Q: What surface does this nanobody cover on its target, a DUF6894 domain-containing protein from an unclassified Mesorhizobium?

Target: MPKFFFDVSDGGEVYHDARGVILPNEDSAKLRGCEIVTRLVVGTHHPKDESRELLCTIRDMAGRPMMKIRVESGAPVVSEETESPSAEE

Starting nanobody: QVQLVETGGGLVQAGGSLRLSCAASGRTFVISTMAWFRQAPGTEREFVALINWRGGTNYADSVKGRFVISRDNDKNMAYLQMNSLKSEDTAIYYCGAANISPDDGLREEDDYDYWGQGTQVTVSS

Folding the sequences together gives this model.
Amino acid sequence: MPKFFFDVSDGGEVYHDARGVILPNEDSAKLRGCEIVTRLVVGTHHPKDESRELLCTIRDMAGRPMMKIRVESGAPVVSEETESPSAEE
Amino acid sequence: QVQLVETGGGLVQAGGSLRLSCAASGRTFVISTMAWFRQAPGTEREFVALINWRGGTNYADSVKGRFVISRDNDKNMAYLQMNSLKSEDTAIYYCGAANISPDDGLREEDDYDYWGQGTQVTVSS
């Protein structure tokens, strides 16, 4: 099963995931990333608004970002970085 | 960086109780699995208990029914209530954190990213 790394940026502080998590697929990684940002919004003493930048970046074993997950209007929003490789060269 | 600081260790008579505390810095506590490990002289660091970010717990067989792990997300604290202590519980107790990993199977030392400096627990008979 592939391994994914979940970096978190919260208000300028970056928490690098050096260990990673073995998950079955990218959909499972997406679900995990959404859980992470949701927990950080709800379960911390967040400044009382969403002005603080909260971002989870999911990386593969090569260190390449695959997805970025942020909070918009109180909900997680996924931006996938894995465009099809049609733009080679 | 995450820092972990253990407190609450000390000398206690067999049958007694102690409560260990682990204070965590940083904002990732709420998405971390927290664990206690212990190490007696001449041994490897041994799993004691974990509590995942969803509140699920797991215990080593040797402490099950006597130790209770808990967490307080508002205070960034993890706790280990140790009851019915035995001389075999004598060890340095370490708090560990696996940031961004809710896996229930984190029973290995290498599963944890950050460690405290440890607190000594000594159980006298």

A: It covers one face of a helix and the neighboring strands and loops, where hydrophobic side chains lie among charged ones. All structures and binding effects here are computed estimates, untested by experiment. Residues are numbered sequentially along each chain, without an antibody numbering scheme.

Q: Should I expect T28F in the nanobody to boost binding?

A: Yes, a boost is predicted. T28, in CDR1, rests against the target's Y15 alone. Phenylalanine also reaches V8, E13, V14 and L40, apparently filling space between strands and helix. The binder's R27 and N99 gain backbone hydrogen bonds to target E13 and Y15, respectively. This mutant becomes the baseline, the design that further changes build on.

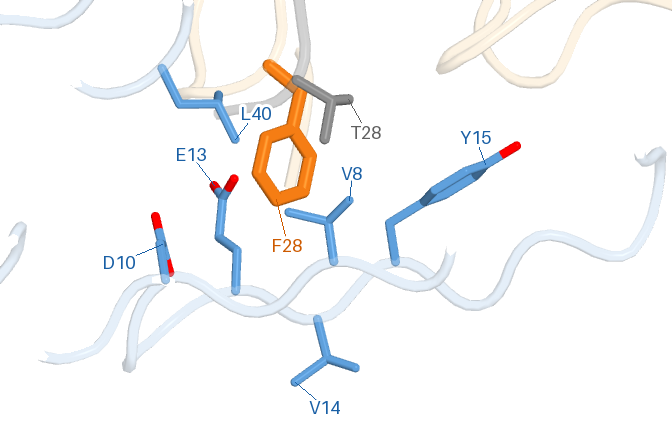
T28F is shown with the old side chain gray, the new one orange, and target residues including V8, Y15 and L40 blue. Dashes in these pictures mark polar contacts in a single prediction; the discussion ignores those that don't recur across predictions.

Q: Is the F28D+V30G+R54H mutant a stronger binder?

A: No, it is predicted to be far weaker, and the baseline stays. In the baseline, F28 spans its broad patch, nearby V30 touches target R39, L40 and G43, and R54 in CDR2 forms a salt bridge with target E35. The mutant cannot be placed reliably, so its contacts are unknown. Losing hydrophobic bulk is a plausible cause, but no single change can be blamed.

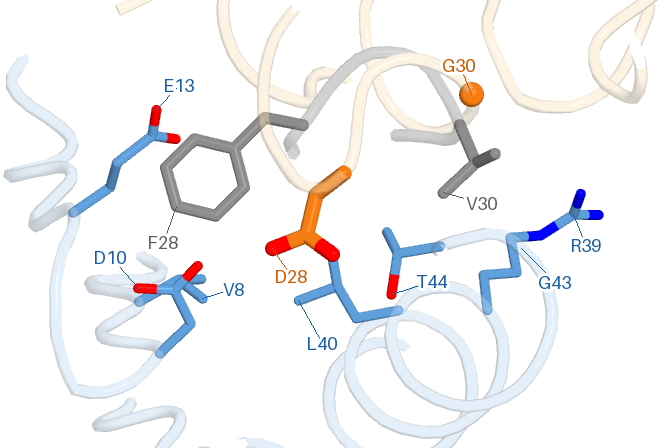
F28D and V30G are laid onto the earlier design's pose, beside target V8, E13, R39 and L40.

Q: Rate A98V: helps, hurts, or neutral?

A: It helps in the model. A98, in CDR3, only grazes the target's R19, whereas the larger valine packs against it, probably covering more of its hydrocarbon stem. Binder D110 gains a backbone hydrogen bond to R19, while N99 loses its own to target Y15. A98V joins the baseline.

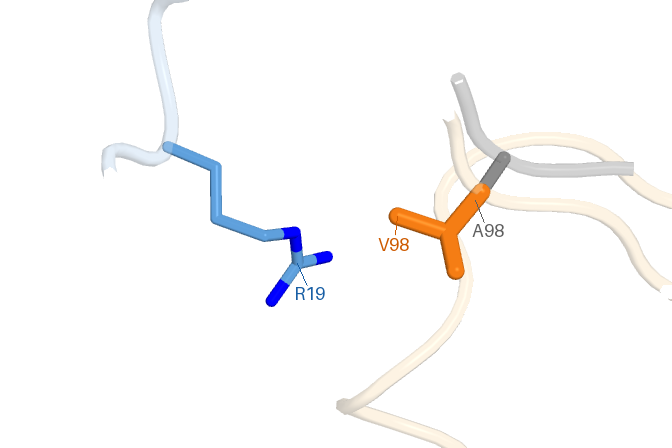
A98V is shown beside target R19.

Q: Does V30A weaken or strengthen binding to the target?

A: Neither; predicted binding is steady. Valine touches target L40 and alanine touches G43 instead, so either small side chain seems to fit beside the helix. The baseline keeps V30.

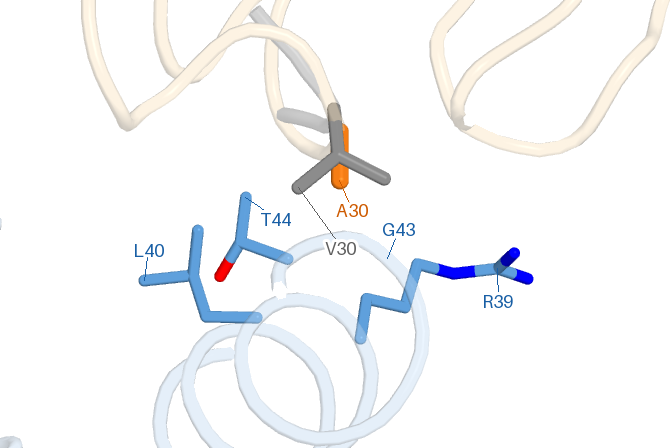
V30A is shown with target R39, L40, G43 and T44.

Q: Should I expect R27K to boost binding?

A: No, expect about the same binding. In CDR1, arginine's salt bridge with target D10 gives way to a hydrogen bond from lysine to the D10 backbone. Packing against target D10 and E13 and the backbone hydrogen bond to E13 persist, which may explain the even trade. R27 stays.

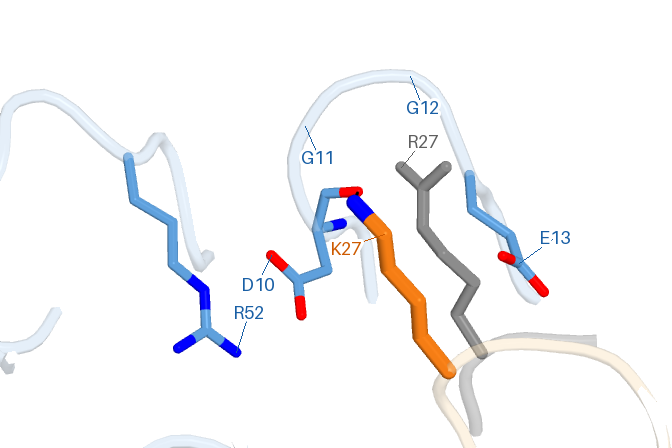
R27K is shown with target D10, G11, G12 and E13.

Q: Is F28T+R54Y+N99P a stronger binder?

A: No, it is modeled as weaker. T28 merely brushes target V14 and Y15, and binder R27 loses its hold on E13. Y54 replaces the salt bridge to target E35 with a hydrogen bond and packing, while P99 in CDR3 still touches Y15. The missing F28 ring is a likely contributor, though this mutant doesn't isolate it. The baseline stands.

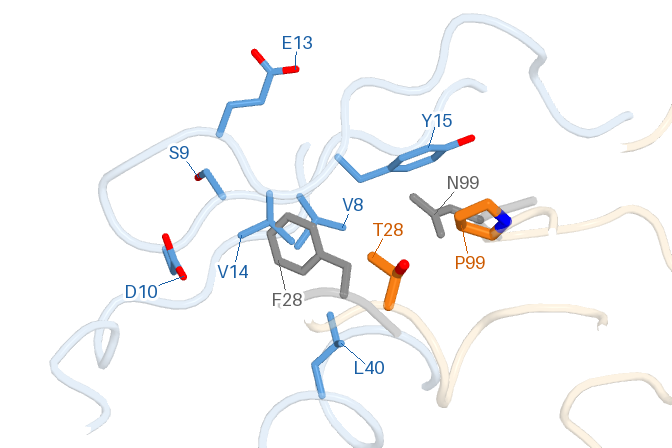
F28T and N99P are shown near target V8, E13, V14 and Y15.

Q: How does F28I rate: helps, hurts, or neutral?

A: It hurts predicted binding badly. Isoleucine keeps contact with target V8 and Y15 but misses D10, E13, V14 and L40. Binder R27 again lets go of E13, and W53 loses a backbone hydrogen bond to target R39, although binder I31 now touches that arginine. Being hydrophobic seems insufficient here without the ring's reach and flat shape. F28 stays.

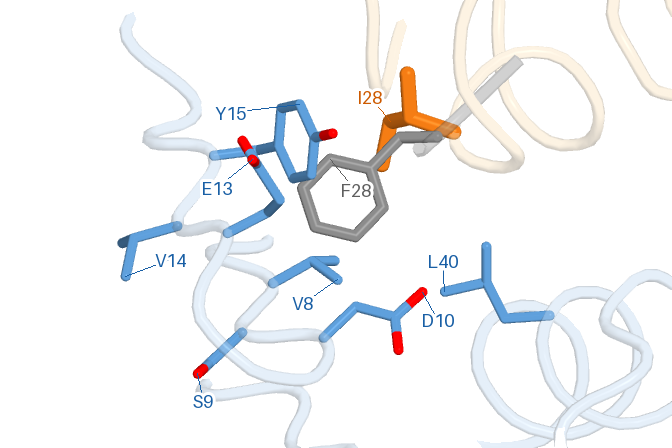
F28I is shown among target V8, D10, E13, V14, Y15 and L40.

Q: Does I100M weaken or strengthen binding?

A: It is predicted to weaken it. I100, in CDR3, sits against target F6, Y15 and I36. Methionine keeps these, adding V8 and a backbone hydrogen bond to R32, and other contacts appear elsewhere. However, binder S101 loses its backbone hydrogen bond to target R32, and D103 loses its salt bridge there. Those losses, or methionine's flexibility, may outweigh the gains. The baseline keeps I100.

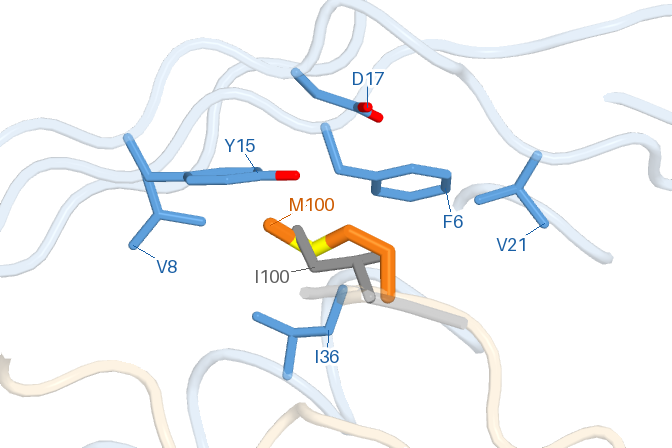
I100M is shown with target F6, V8, Y15 and I36.

Q: Should I expect a boost from V30Y?

A: No, expect a steep decline. Tyrosine touches target G43 in place of L40, and binder F28 loses contact with target D10. Alanine makes the same switch to G43 harmlessly, so the likelier problem is a ring too bulky for the space beside the helix. V30 stays.

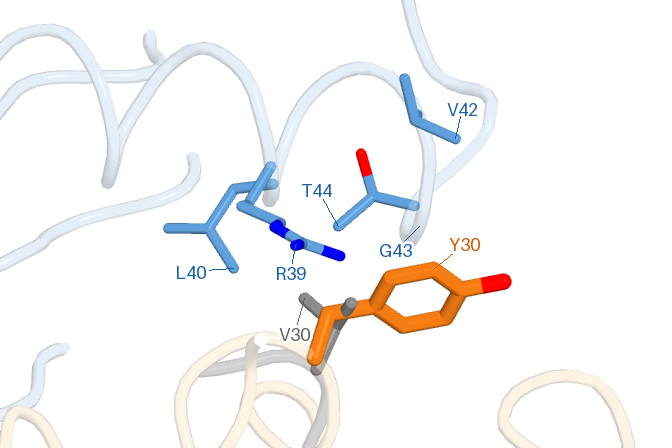
V30Y is shown with target R39, L40, V42 and G43.

Q: Is the R27K+R54E+N99L mutant a stronger binder?

A: Yes, it is predicted to be stronger, and it becomes the baseline. K27 holds target D10 and E13 as it does alone, where it is neutral. L99 touches target Y15 as asparagine does, but offers a more hydrophobic surface. E54 removes a positive charge near target R32 and R39, yet gives up the E35 salt bridge and puts like charges together there. The contacts don't settle which change supplies the gain.

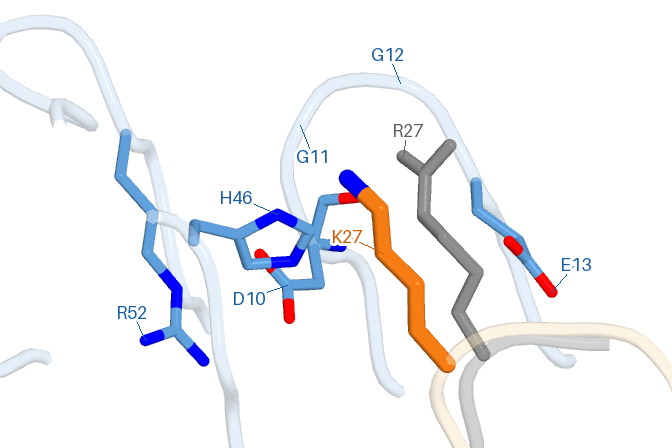
R27K is shown near target D10, E13, H46 and R52.

Q: Rate W53F: helps, hurts, or neutral?

A: It hurts severely in the model. W53, in CDR2, lies across the target helix at R32, E35, I36 and R39. The smaller ring no longer reaches I36. Binder D103 also loses its salt bridge to R32, and framework residue Q1 its hydrogen bond to the target's V14 backbone. Tryptophan's breadth appears important for seating the binder, and the baseline keeps it.

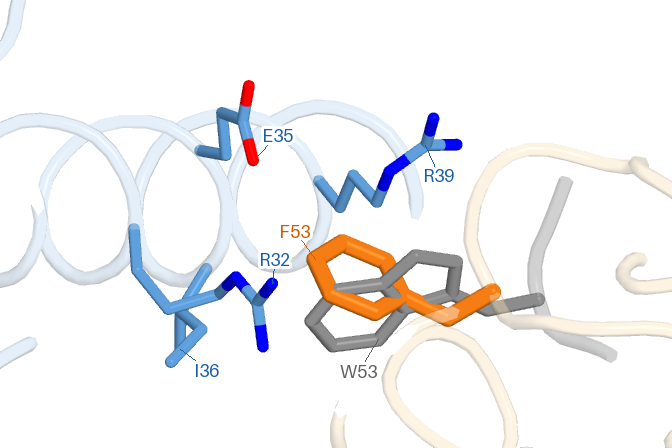
W53F is shown with target R32, E35, I36 and R39.

Q: Does K27L+I31M+D113Y weaken or strengthen binding?

A: It weakens predicted binding greatly. L27 has no stable contact where lysine holds target D10 and E13. M31, in CDR1, keeps target I36 and L40 and adds V8. Y113, in CDR3, trades a salt bridge with target R19 for packing, while binder D111 picks up a bridge to R19. Lost polar contacts may be responsible, but the changes can't be separated. None is kept.

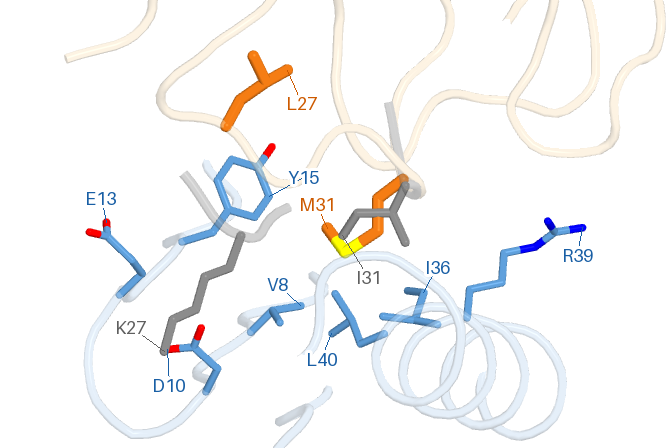
I31M and K27L are shown with target V8, D10, E13, I36 and L40.

Q: Should I expect F28T+L99T+P102G to boost binding?

A: No, expect a large decline. T28 retains none of phenylalanine's steady contacts, binder K27 loses its hydrogen bonds to target D10 and E13, and Q1 its bond to V14. T99 adds a backbone hydrogen bond to target Y15, while position 102 in CDR3 only skims the target either way. The result fits the cost of removing F28, though the other changes may contribute. The baseline holds.

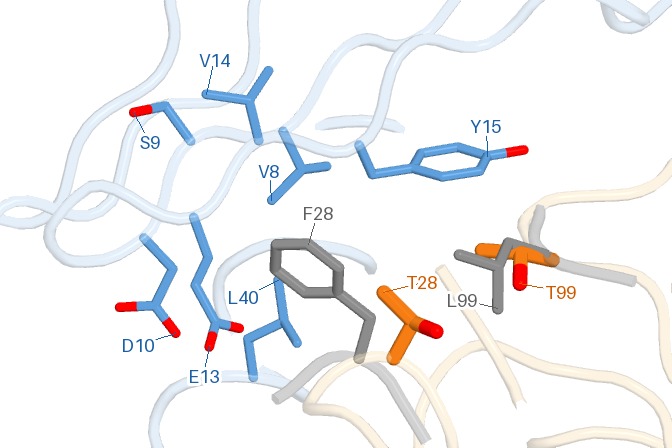
F28T and L99T are shown with target V8, D10, E13, Y15 and L40.

Q: Is the D113W mutant a stronger binder?

A: No, it is computed to be weaker. Tryptophan packs against target A18 and R19, but aspartate's salt bridge to R19 disappears, along with binder D110's backbone hydrogen bond there. Extra packing apparently doesn't repay the lost polar pairing. D113 stays.

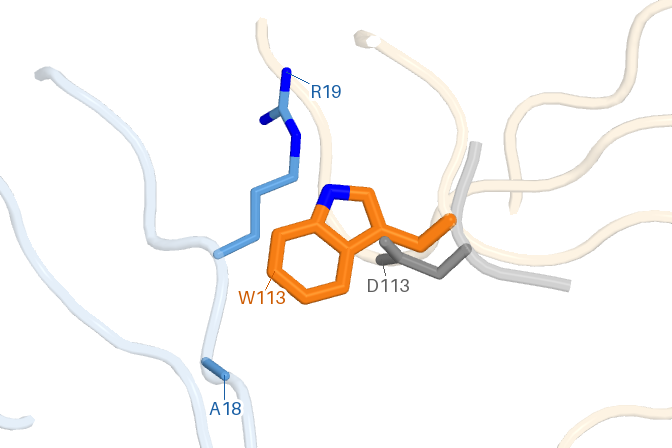
D113W is shown beside target A18 and R19.

Q: Does I31L help, hurt, or come out neutral?

A: The prediction is neutral. Both side chains rest on target I36 and L40, suggesting that either branching pattern fits. Binder Q1 loses its hydrogen bond to target V14 at no evident cost. The baseline keeps I31.

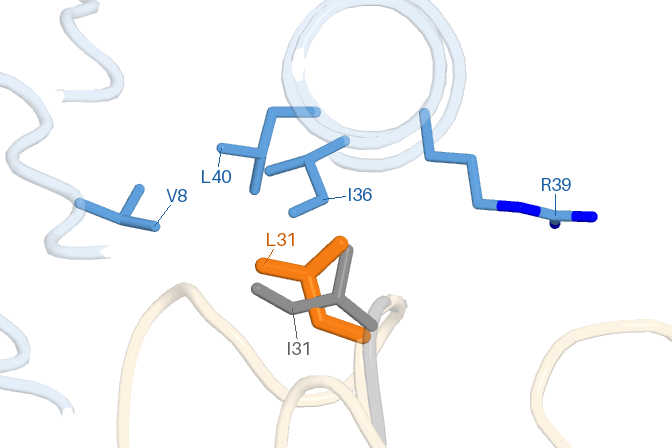
I31L is shown with target V8, I36, R39 and L40.

Q: Does S101K weaken or strengthen binding?

A: Neither; modeled binding holds steady. This CDR3 change loses serine's backbone hydrogen bond to target R32 and puts a positive charge near target R19. Binder Q1, V98 and D103 also lose contacts. Perhaps in compensation, binder I100 hydrogen-bonds to target R32, W53 does so to E35, and I31 reaches R39. S101 stays.

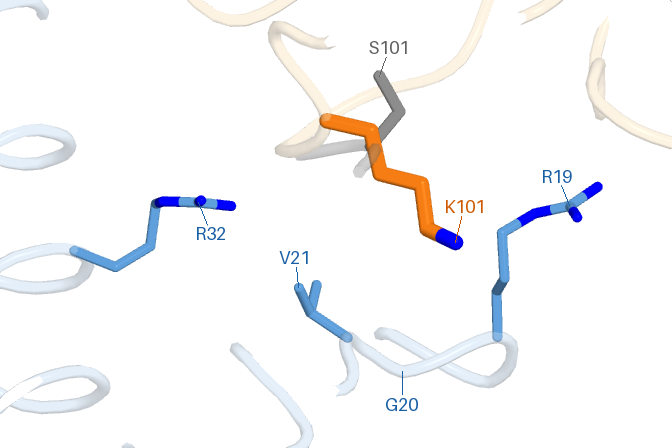
S101K is shown with target R19, G20, V21 and R32.

Q: Which design is best overall?

A: The one carrying R27K+T28F+R54E+A98V+N99L. It is predicted to bind far better than the starting nanobody, and its interface is modeled with confidence.

Final nanobody: QVQLVETGGGLVQAGGSLRLSCAASGKFFVISTMAWFRQAPGTEREFVALINWEGGTNYADSVKGRFVISRDNDKNMAYLQMNSLKSEDTAIYYCGAVLISPDDGLREEDDYDYWGQGTQVTVSS

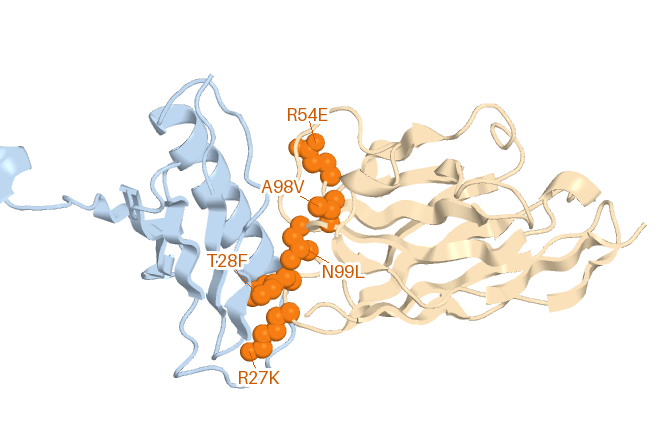
The whole final complex shows the target in pale blue and the binder in pale orange, with side chains that differ from the start as orange spheres.

Q: What does this target want from a binder?

A: The predictions favor two aromatic anchors: F28, spanning the target's strands and L40, and W53, lying across its helix. Around them they favor aliphatic side chains: isoleucine or leucine at 31 against target I36 and L40, isoleucine over methionine at 100 against F6, Y15 and I36, and valine at 98 against R19. Binder position 30 does best kept small, as valine or alanine.

At the charged sites, they favor lysine or arginine at 27, facing target D10 and E13, and aspartate at 113, facing target R19. Binder E54 and L99 are supported only as part of a combination. The predictions argue against shrinking either anchor, putting a large ring at 30, or trading the salt bridge at 113 for aromatic packing.